Shaping a nanobody against an actinomycete SH3 domain-containing protein

An arginine sits on a strand of this target, an SH3 domain-containing protein from Actinomycetes, offering a positive charge amid a largely polar surface. The binder was a nanobody of 126 residues. Nothing was measured in a lab: every structure was computed, and every effect was called from a prediction of the interface.

The target sequence: MAVGEINESSESNGAAEAAGSGEAQQPAALSVQSAGTIYYPVAPGVQVNVRRGPNTGSQIVKVLGENSRVAIRCQTRGETVSGPYGTTDVWDSIAPGQYVSDAYVKTGSDGFVAIRCS

The starting nanobody: QVQLQESGGGLVQAGGSLRLSCAASGNTSRINSMGWYRQAPGKERELVASIKSSGSTNYADSVKGRFTISRDNAKNTVYLQMNSLKPEDTAVYYCAAEVEQPPGRSGRPRENPLYWGQGTQVTVSS

Backbone model:
């Protein structure tokens, strides 16, 4: 029995990052938040660029595939970008030197969900 | 809209050289940069080298000093000269073009898509 929308709430994949594996599939049985790593899906059906900095003028260093999930290391303000999840100046760092516009990441929030990048 | 045709891949011994070419056709006026990305089995597709319309270049650390990207603006063609090849350079190499998008309906910028070639295999044997 599900109550309301279980909107990517079955993120039980913290162990996959310890193994260095690719993104893991999510069970949908229960919404559980732990003290470990939270992963967010990227926008489906579109190419999601990973940039060197928090702006679209910086180098694209890689591209995330459809159905990728990311852990947000920290968040910062940068260029305002419009995307599937709205218009925002928030950028998500997923690794050192790797930024994704939050307009392409389904966090379920208009604000920050992780610490600020310094 | 933008089509990319790659050539020049193949099999080469370690220490050897290859030159990749990529010609862009179609709606090329908004190409912001062109470059090369590579994907080895089980890995993500990652930047090798890019060149902006301004002439500015970027290289992955792993290829600096060995690979050189250049562009012939008259032909909308980029070249990747790959010297001192190593077995770890083995991958499918994809040409990519970053195409500037018009603003979205909100009037704000959108991310620019990369248009991709079909990929060319580079295999470096020891």
């Amino acid at each position: 029995m599900a109550v309301g929308e279980i909107n990517e709430s079955s993120e039980s994949n913290g162990a996959a990052e310890a193994a260095g594996s690719g993104e893991a599939q999510q069970p949908a049985a229960l919404s559980v938040q732990s003290a470990g790593t939270i992963y967010y899906p990227v926008a489906p059906g579109v190419q999601v660029n990973v940039r060197r900095g928090p702006n679209t003028g910086s180098q694209i260093v890689k591209v995330l595939g459809e159905n990728s999930r990311v852990a947000i290391r920290c968040q910062t303000r940068g260029e305002t970008v419009s995307g599937p999840y709205g218009t925002t100046d928030v950028w998500d760092s997923i690794a050192p030197g790797q930024y994704v516009s939050d307009a392409y990441v389904k966090t379920g929030s208009d604000g920050f969900v992780a610490i600020r990048c310094s | 809209q933008v089509q990319l045709q790659e050539s020049g891949g193949g099999l080469v011994q370690a220490g050897g050289s290859l030159r990749l070419s990529c010609a862009a056709s179609g709606n090329t006026s908004r190409i912001n940069s062109m470059g090369w990305y590579r994907q080895a089995p089980g890995k993500e597709r990652e930047l090798v080298a890019s060149i902006k319309s301004s002439g500015s270049t970027n290289y992955a650390d792993s290829v600096k000093g060995r690979f050189t990207i250049s562009r012939d603006n008259a032909k909308n063609t980029v070249y990747l000269q790959m010297n001192s090849l190593k077995p770890e350079d083995t991958a499918v190499y994809y040409c990519a073009a970053e195409v500037e998008q018009p603003p979205g309906r909100s009037g704000r910028p959108r991310e620019n898509p990369l248009y991709w070639g079909q990929g060319t295999q580079v295999t470096v044997s020891s």

Residues are numbered sequentially along each chain, without an antibody numbering scheme. At the start, Glu98 and Glu111 in the binder's CDR3 loop formed salt bridges with that arginine, the target's Arg51, while the framework and CDR2 lay along target residues Gly57 to Lys62. Each mutant was built from the best design so far, called the template, and compared with it.

The first mutant carried Ser50→Val in CDR2, where the serine hydrogen-bonded to the target's Gln59. Relative to the template, this made the nanobody a poorer predicted binder. Valine still rested against Gln59, but it has no hydroxyl to offer the glutamine's amide, and that lost bond was the likely cost.

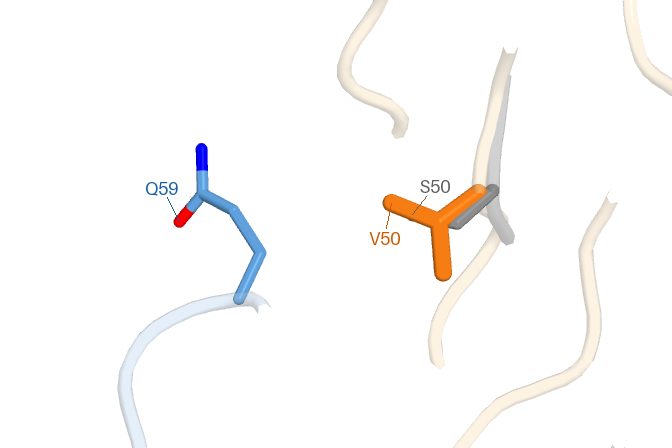
Ser50→Val beside the target's Gln59, with the old side chain gray, the new one orange and target residues blue. The close-ups each come from a single predicted structure, whose polar contacts are dashed; the text counts only contacts that most of the models share.

Next came Arg108→Gly in CDR3, replacing a side chain that lay against the target's Thr80 and Thr87. Introducing it increased the predicted affinity, and this mutant became the template. The glycine backbone hydrogen-bonded to the target's Ser82. In the framework, Glu44 gained contact with the target's Leu64, and Arg45 paired backbone to backbone with Val63. A more flexible loop may have let the whole binder settle differently.

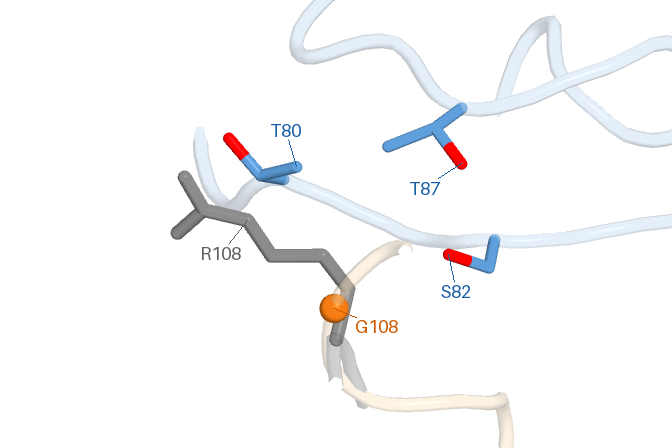
Arg108→Gly with the target's Thr80, Ser82 and Thr87.

Arg110→Tyr changed a CDR3 residue that only grazed the target's Ser82. It was predicted to leave binding intact, and the template stayed. The tyrosine packed against Ser82, but a ring on a small polar residue probably buries little surface.

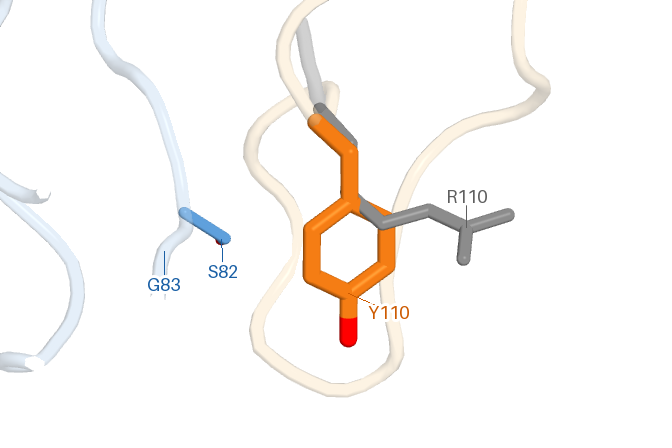
Arg110→Tyr with the target's Ser82 and Gly83.

The following mutant combined Glu100→Pro with Gly108→Lys. Glu100 had no lasting contact with the target, while Gly108 made the backbone bond to Ser82. Together the changes made a better predicted binder, and both were carried forward. Lys108 lay against the target's Thr80 and Thr87, much as arginine had, and Pro100 stayed clear of the interface. Proline may have stiffened CDR3 helpfully, but neither change was tested alone.

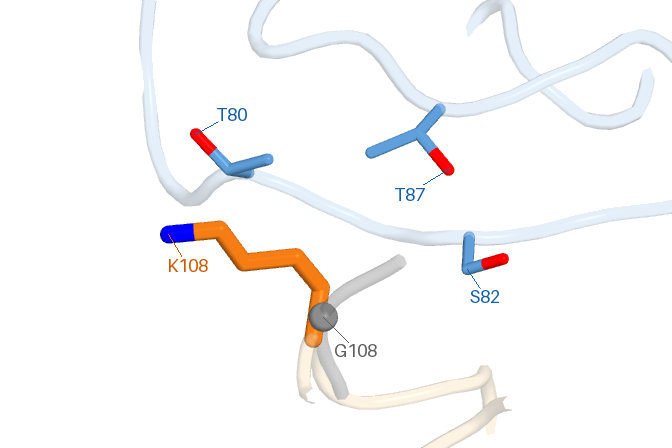
Gly108→Lys with the target's Thr80, Ser82 and Thr87.

Arg30→Ser in CDR1 and Arg105→Leu in CDR3 replaced arginines that had no steady hold on the target. Introducing them left the modelled affinity about the same, and they were not kept. Neither new residue engaged the target, which probably explains the indifference, although the binder's Lys108 slipped off Thr80.

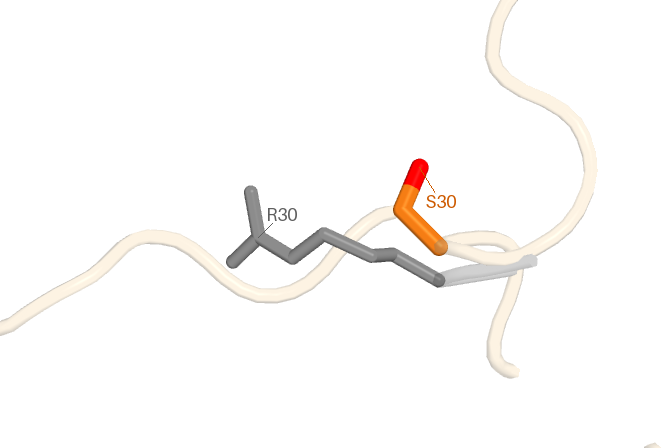
Arg30→Ser, with no target residue near enough to be drawn.

Ser106→Thr was then paired with Lys108→Arg. The serine brushed the target's Ser82 and Thr87, and the lysine rested on Thr80 and Thr87. Binding was predicted to hold roughly level, so the template stayed. Thr106 made no steady contact, and Arg108 kept only Thr87. Both swaps preserved the side chain's character, and these outer contacts seemed to matter little.

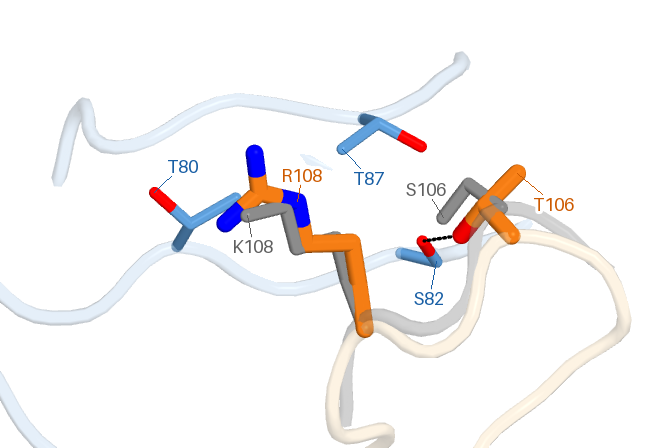
Lys108→Arg and Ser106→Thr with the target's Thr80, Ser82 and Thr87.

In CDR2, Ser50→Leu and Lys52→Tyr replaced the serine bonded to the target's Gln59 and a lysine bonded to the backbone of Gly57. The result was a far poorer predicted binder than the template. Leu50 packed against Gln59, and Tyr52 scarcely reached it. Both original hydrogen bonds were gone, as were the bond from the binder's Tyr37 to Gln59 and Lys108's contact with Thr80. As with valine, a hydrocarbon at position 50 probably deprived Gln59 of a polar partner, though the tyrosine may share the blame.

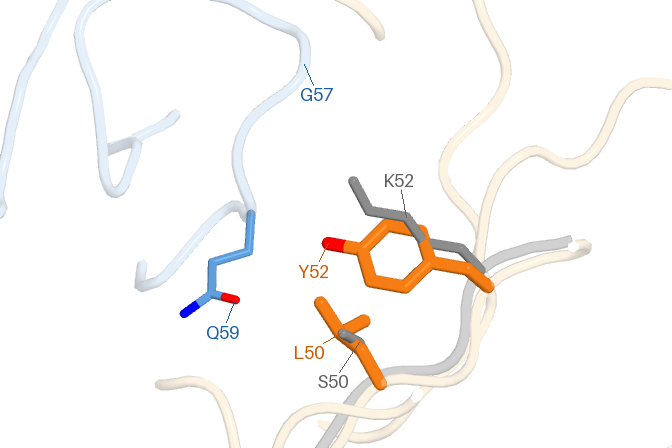
Ser50→Leu and Lys52→Tyr with the target's Gly57 and Gln59.

Arg110→Tyr returned on the current template, where the arginine now packed against the target's Ser82. Introducing it left the predicted affinity essentially unchanged, and it was not adopted. The ring covered both Ser82 and Gly83, suggesting that this loop had room for an aromatic side chain but little to reward it with.

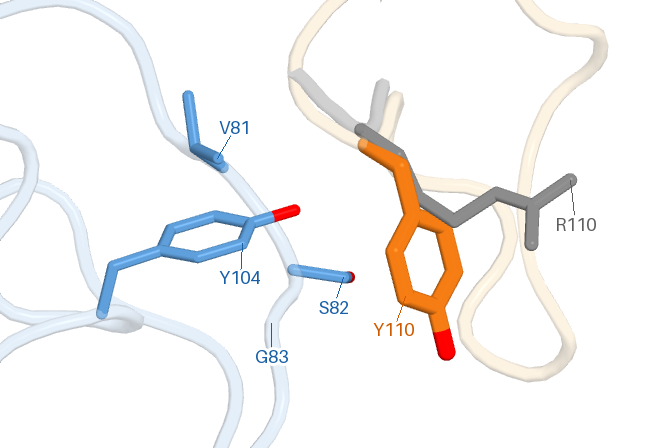
Arg110→Tyr with the target's Val81, Ser82, Gly83 and Tyr104.

Pro109→Tyr and Leu114→Glu came together. The proline shared a backbone hydrogen bond with the target's Ser82, while the leucine packed on Ile60 and bonded to Gln47 through its backbone. The pair was predicted to lower binding sharply. No reliable binding position emerged, so there were no new contacts to read. Losing proline may have loosened the loop, and a charge is a poor match for isoleucine, but either could have been responsible.

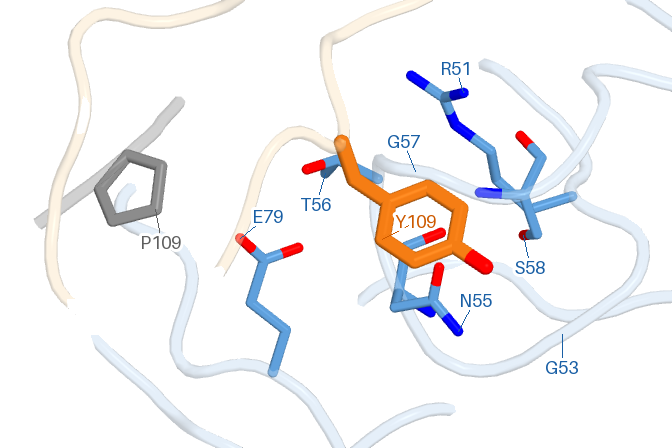
Pro109→Tyr laid onto the earlier design's pose, with target residues including Arg51, Thr56 and Glu79.

Another mutant brought Lys52→Arg, Ser106→Phe and Leu114→Phe. Lys52 bonded to the target's Gly57 backbone, Ser106 lightly touched Ser82 and Thr87, and Leu114 met Gln47 and Ile60. This made a much poorer predicted binder, which could not be placed on the target with confidence. All three replacements were larger, so crowding was plausible, perhaps near Ile60, but no single culprit could be identified.

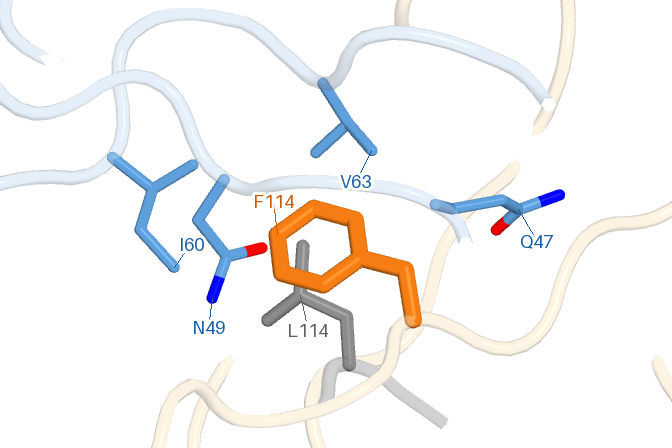
Leu114→Phe with the target's Gln47, Asn49, Ile60 and Val63.

Ser106→Asp, Pro109→Ala and Glu111→Lys followed. Ser106 sat at the edge of the interface, and Pro109 held the backbone bond to Ser82. Glu111 formed a salt bridge with the target's Arg51, hydrogen-bonded to Asn49 and, through its backbone, to Tyr104, and packed against both of these and Thr56. Introducing the trio greatly decreased the predicted affinity, and the modelled arrangement became uncertain. Putting a positive charge opposite Arg51 was the obvious suspect, although the other changes may have contributed.

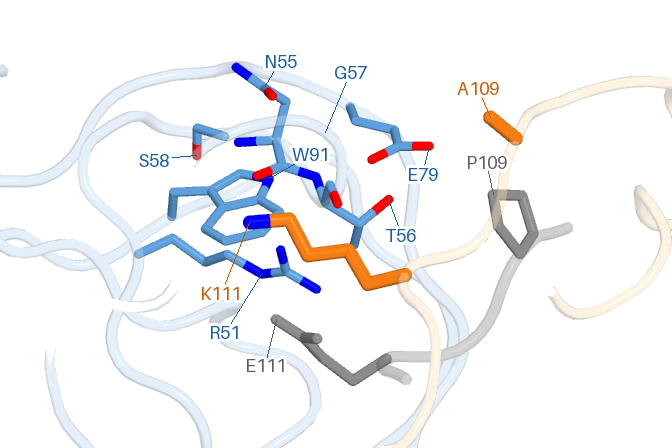
Glu111→Lys and Pro109→Ala laid onto the earlier design's pose, with target residues including Arg51, Thr56 and Trp91.

Glu98→Asp and Glu111→Gln altered both glutamates that paired with the target's Arg51. They were predicted to weaken binding severely, again leaving no dependable model of the complex. Glutamine keeps the shape of glutamate without its charge, and aspartate keeps the charge with less reach. Together they may have left Arg51 without a well-placed acid.

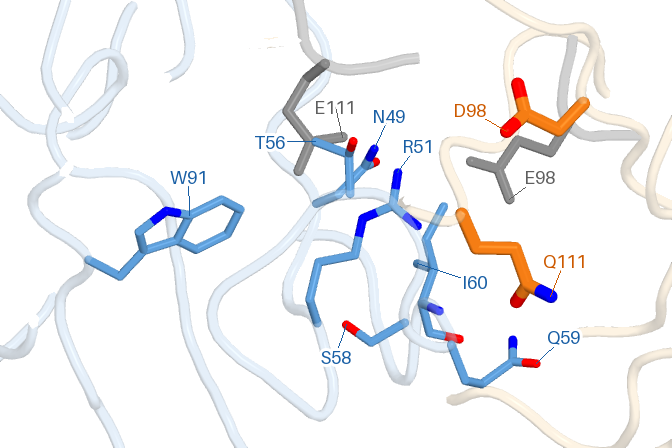
Glu111→Gln and Glu98→Asp laid onto the earlier design's pose, with target residues including Asn49, Arg51 and Ile60.

Arg105→Pro and Ser106→Gly changed a residue with no steady contact and its neighbor, which skimmed the target's Ser82 and Thr87. The mutant was a roughly equivalent predicted binder, and the template stayed. Pro105 just reached Ser82, while Gly106 made no lasting contact. This stretch apparently tolerated quite different backbone preferences.

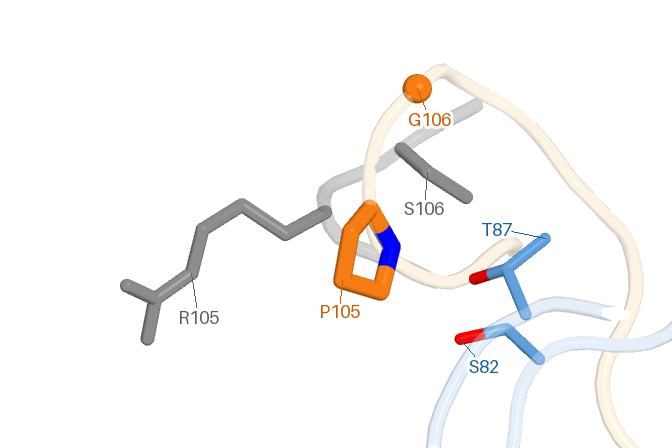
Ser106→Gly and Arg105→Pro with the target's Ser82 and Thr87.

Ser106→Leu tested the same lightly touching serine alone. Introducing it left the computed affinity about where it was, and it was not retained. Leucine packed on the target's Thr87, and the binder's Arg105 gained a backbone hydrogen bond to Ser82. These additions brought no clear benefit, perhaps because contacts at the rim compete with water.

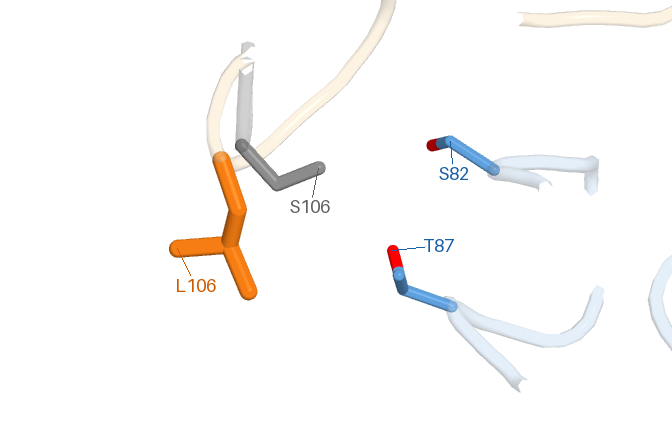
Ser106→Leu with the target's Ser82 and Thr87.

Lys108→Gly, Glu111→Asp and Asn112→Gly were then introduced together. Lys108 lay on the target's Thr80 and Thr87, Glu111 engaged Asn49, Arg51, Thr56 and Tyr104, and Asn112 bonded to Asn49 through its backbone. The combination was predicted to raise binding and became the template. Asp111 kept all of the glutamate's contacts, Gly112 kept the bond to Asn49, and Gly108 regained the one to Ser82. Elsewhere, the binder's Glu44 bonded to the target's Gly65 backbone, and Pro113 packed on Gln47. A shorter acid with glycines nearby may have let the loop sit more snugly, though the credit belonged to the set.

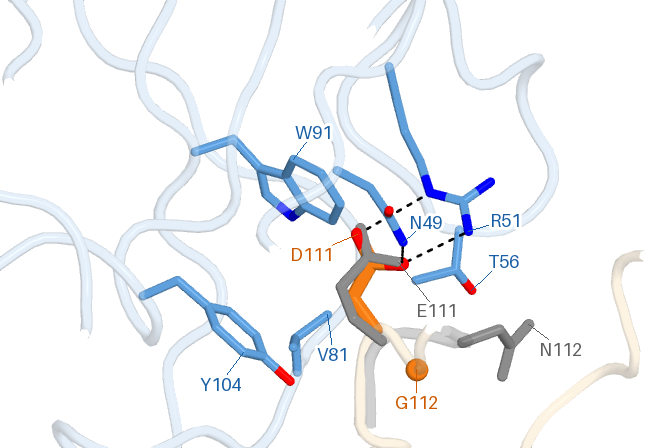
Glu111→Asp and Asn112→Gly with the target's Asn49, Arg51, Thr56, Val81, Trp91 and Tyr104.

Arg110→Gln was combined with Asp111→Leu. The arginine loosely touched the target's Tyr104 and the stretch from Val81 to Pro84, while the aspartate held the salt bridge to Arg51 and the bonds to Asn49 and Tyr104. Relative to the template, this made a far poorer predicted binder, with no trustworthy docking. Position 110 had accepted tyrosine, so the likelier cause was leucine, which can neither balance Arg51 nor hydrogen-bond through its side chain.

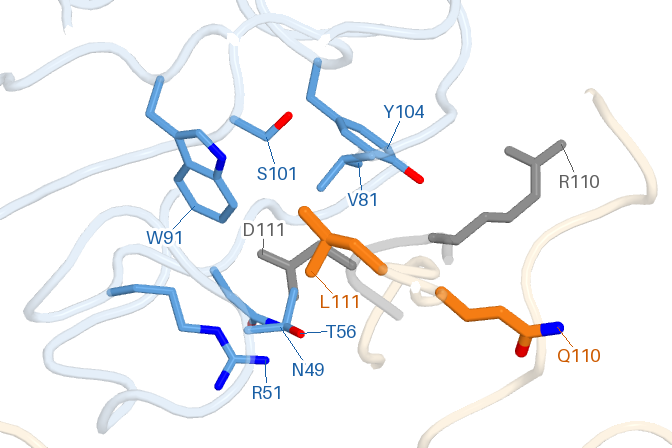
Asp111→Leu and Arg110→Gln with target residues including Asn49, Arg51 and Tyr104.

The best design overall differed from the start by Glu100→Pro, Arg108→Gly, Glu111→Asp and Asn112→Gly. It was predicted to bind far better than the original, with a confidently modelled interface.

Its sequence: QVQLQESGGGLVQAGGSLRLSCAASGNTSRINSMGWYRQAPGKERELVASIKSSGSTNYADSVKGRFTISRDNAKNTVYLQMNSLKPEDTAVYYCAAEVPQPPGRSGGPRDGPLYWGQGTQVTVSS

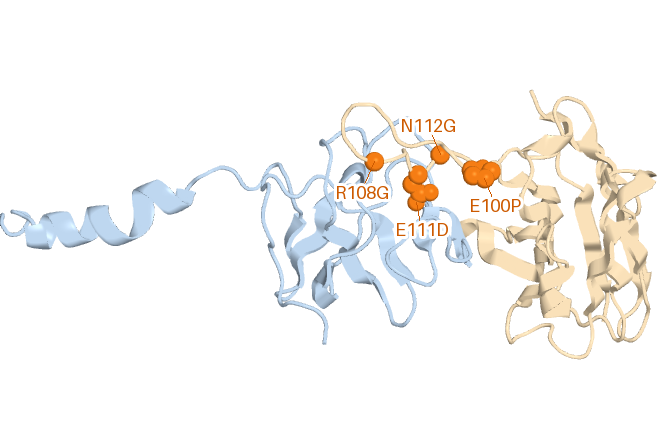
The final complex, with the target pale blue, the binder pale orange and side chains that differ from the start as orange spheres.

The predictions favored, above all, acids facing the target's Arg51: glutamate at binder position 98, and aspartate or glutamate at 111, where the side chain also met Asn49, Thr56 and Tyr104. Every mutant lacking an acid at 111 fared much worse, although each carried other changes. They also favored a small polar side chain at 50, where serine bonded to the target's Gln59 alongside the binder's Tyr37. In the framework, Arg45 and Leu47 paired with the target's strand at Val63 and Val61, though neither was varied.

Within CDR3, the favored design had proline at 100 and glycine at 112, and used Gly108 and Pro109 to make backbone bonds to the target's Ser82, with Leu114 against Ile60. Lysine and arginine were also workable at 108, and positions 105, 106 and 110 accepted several substitutions without gain. The predictions argued against a neutral or positive residue at 111 and a hydrophobic one at 50. More tentatively, since these were changed only in combination, they argued against replacing Lys52, Pro109 or Leu114.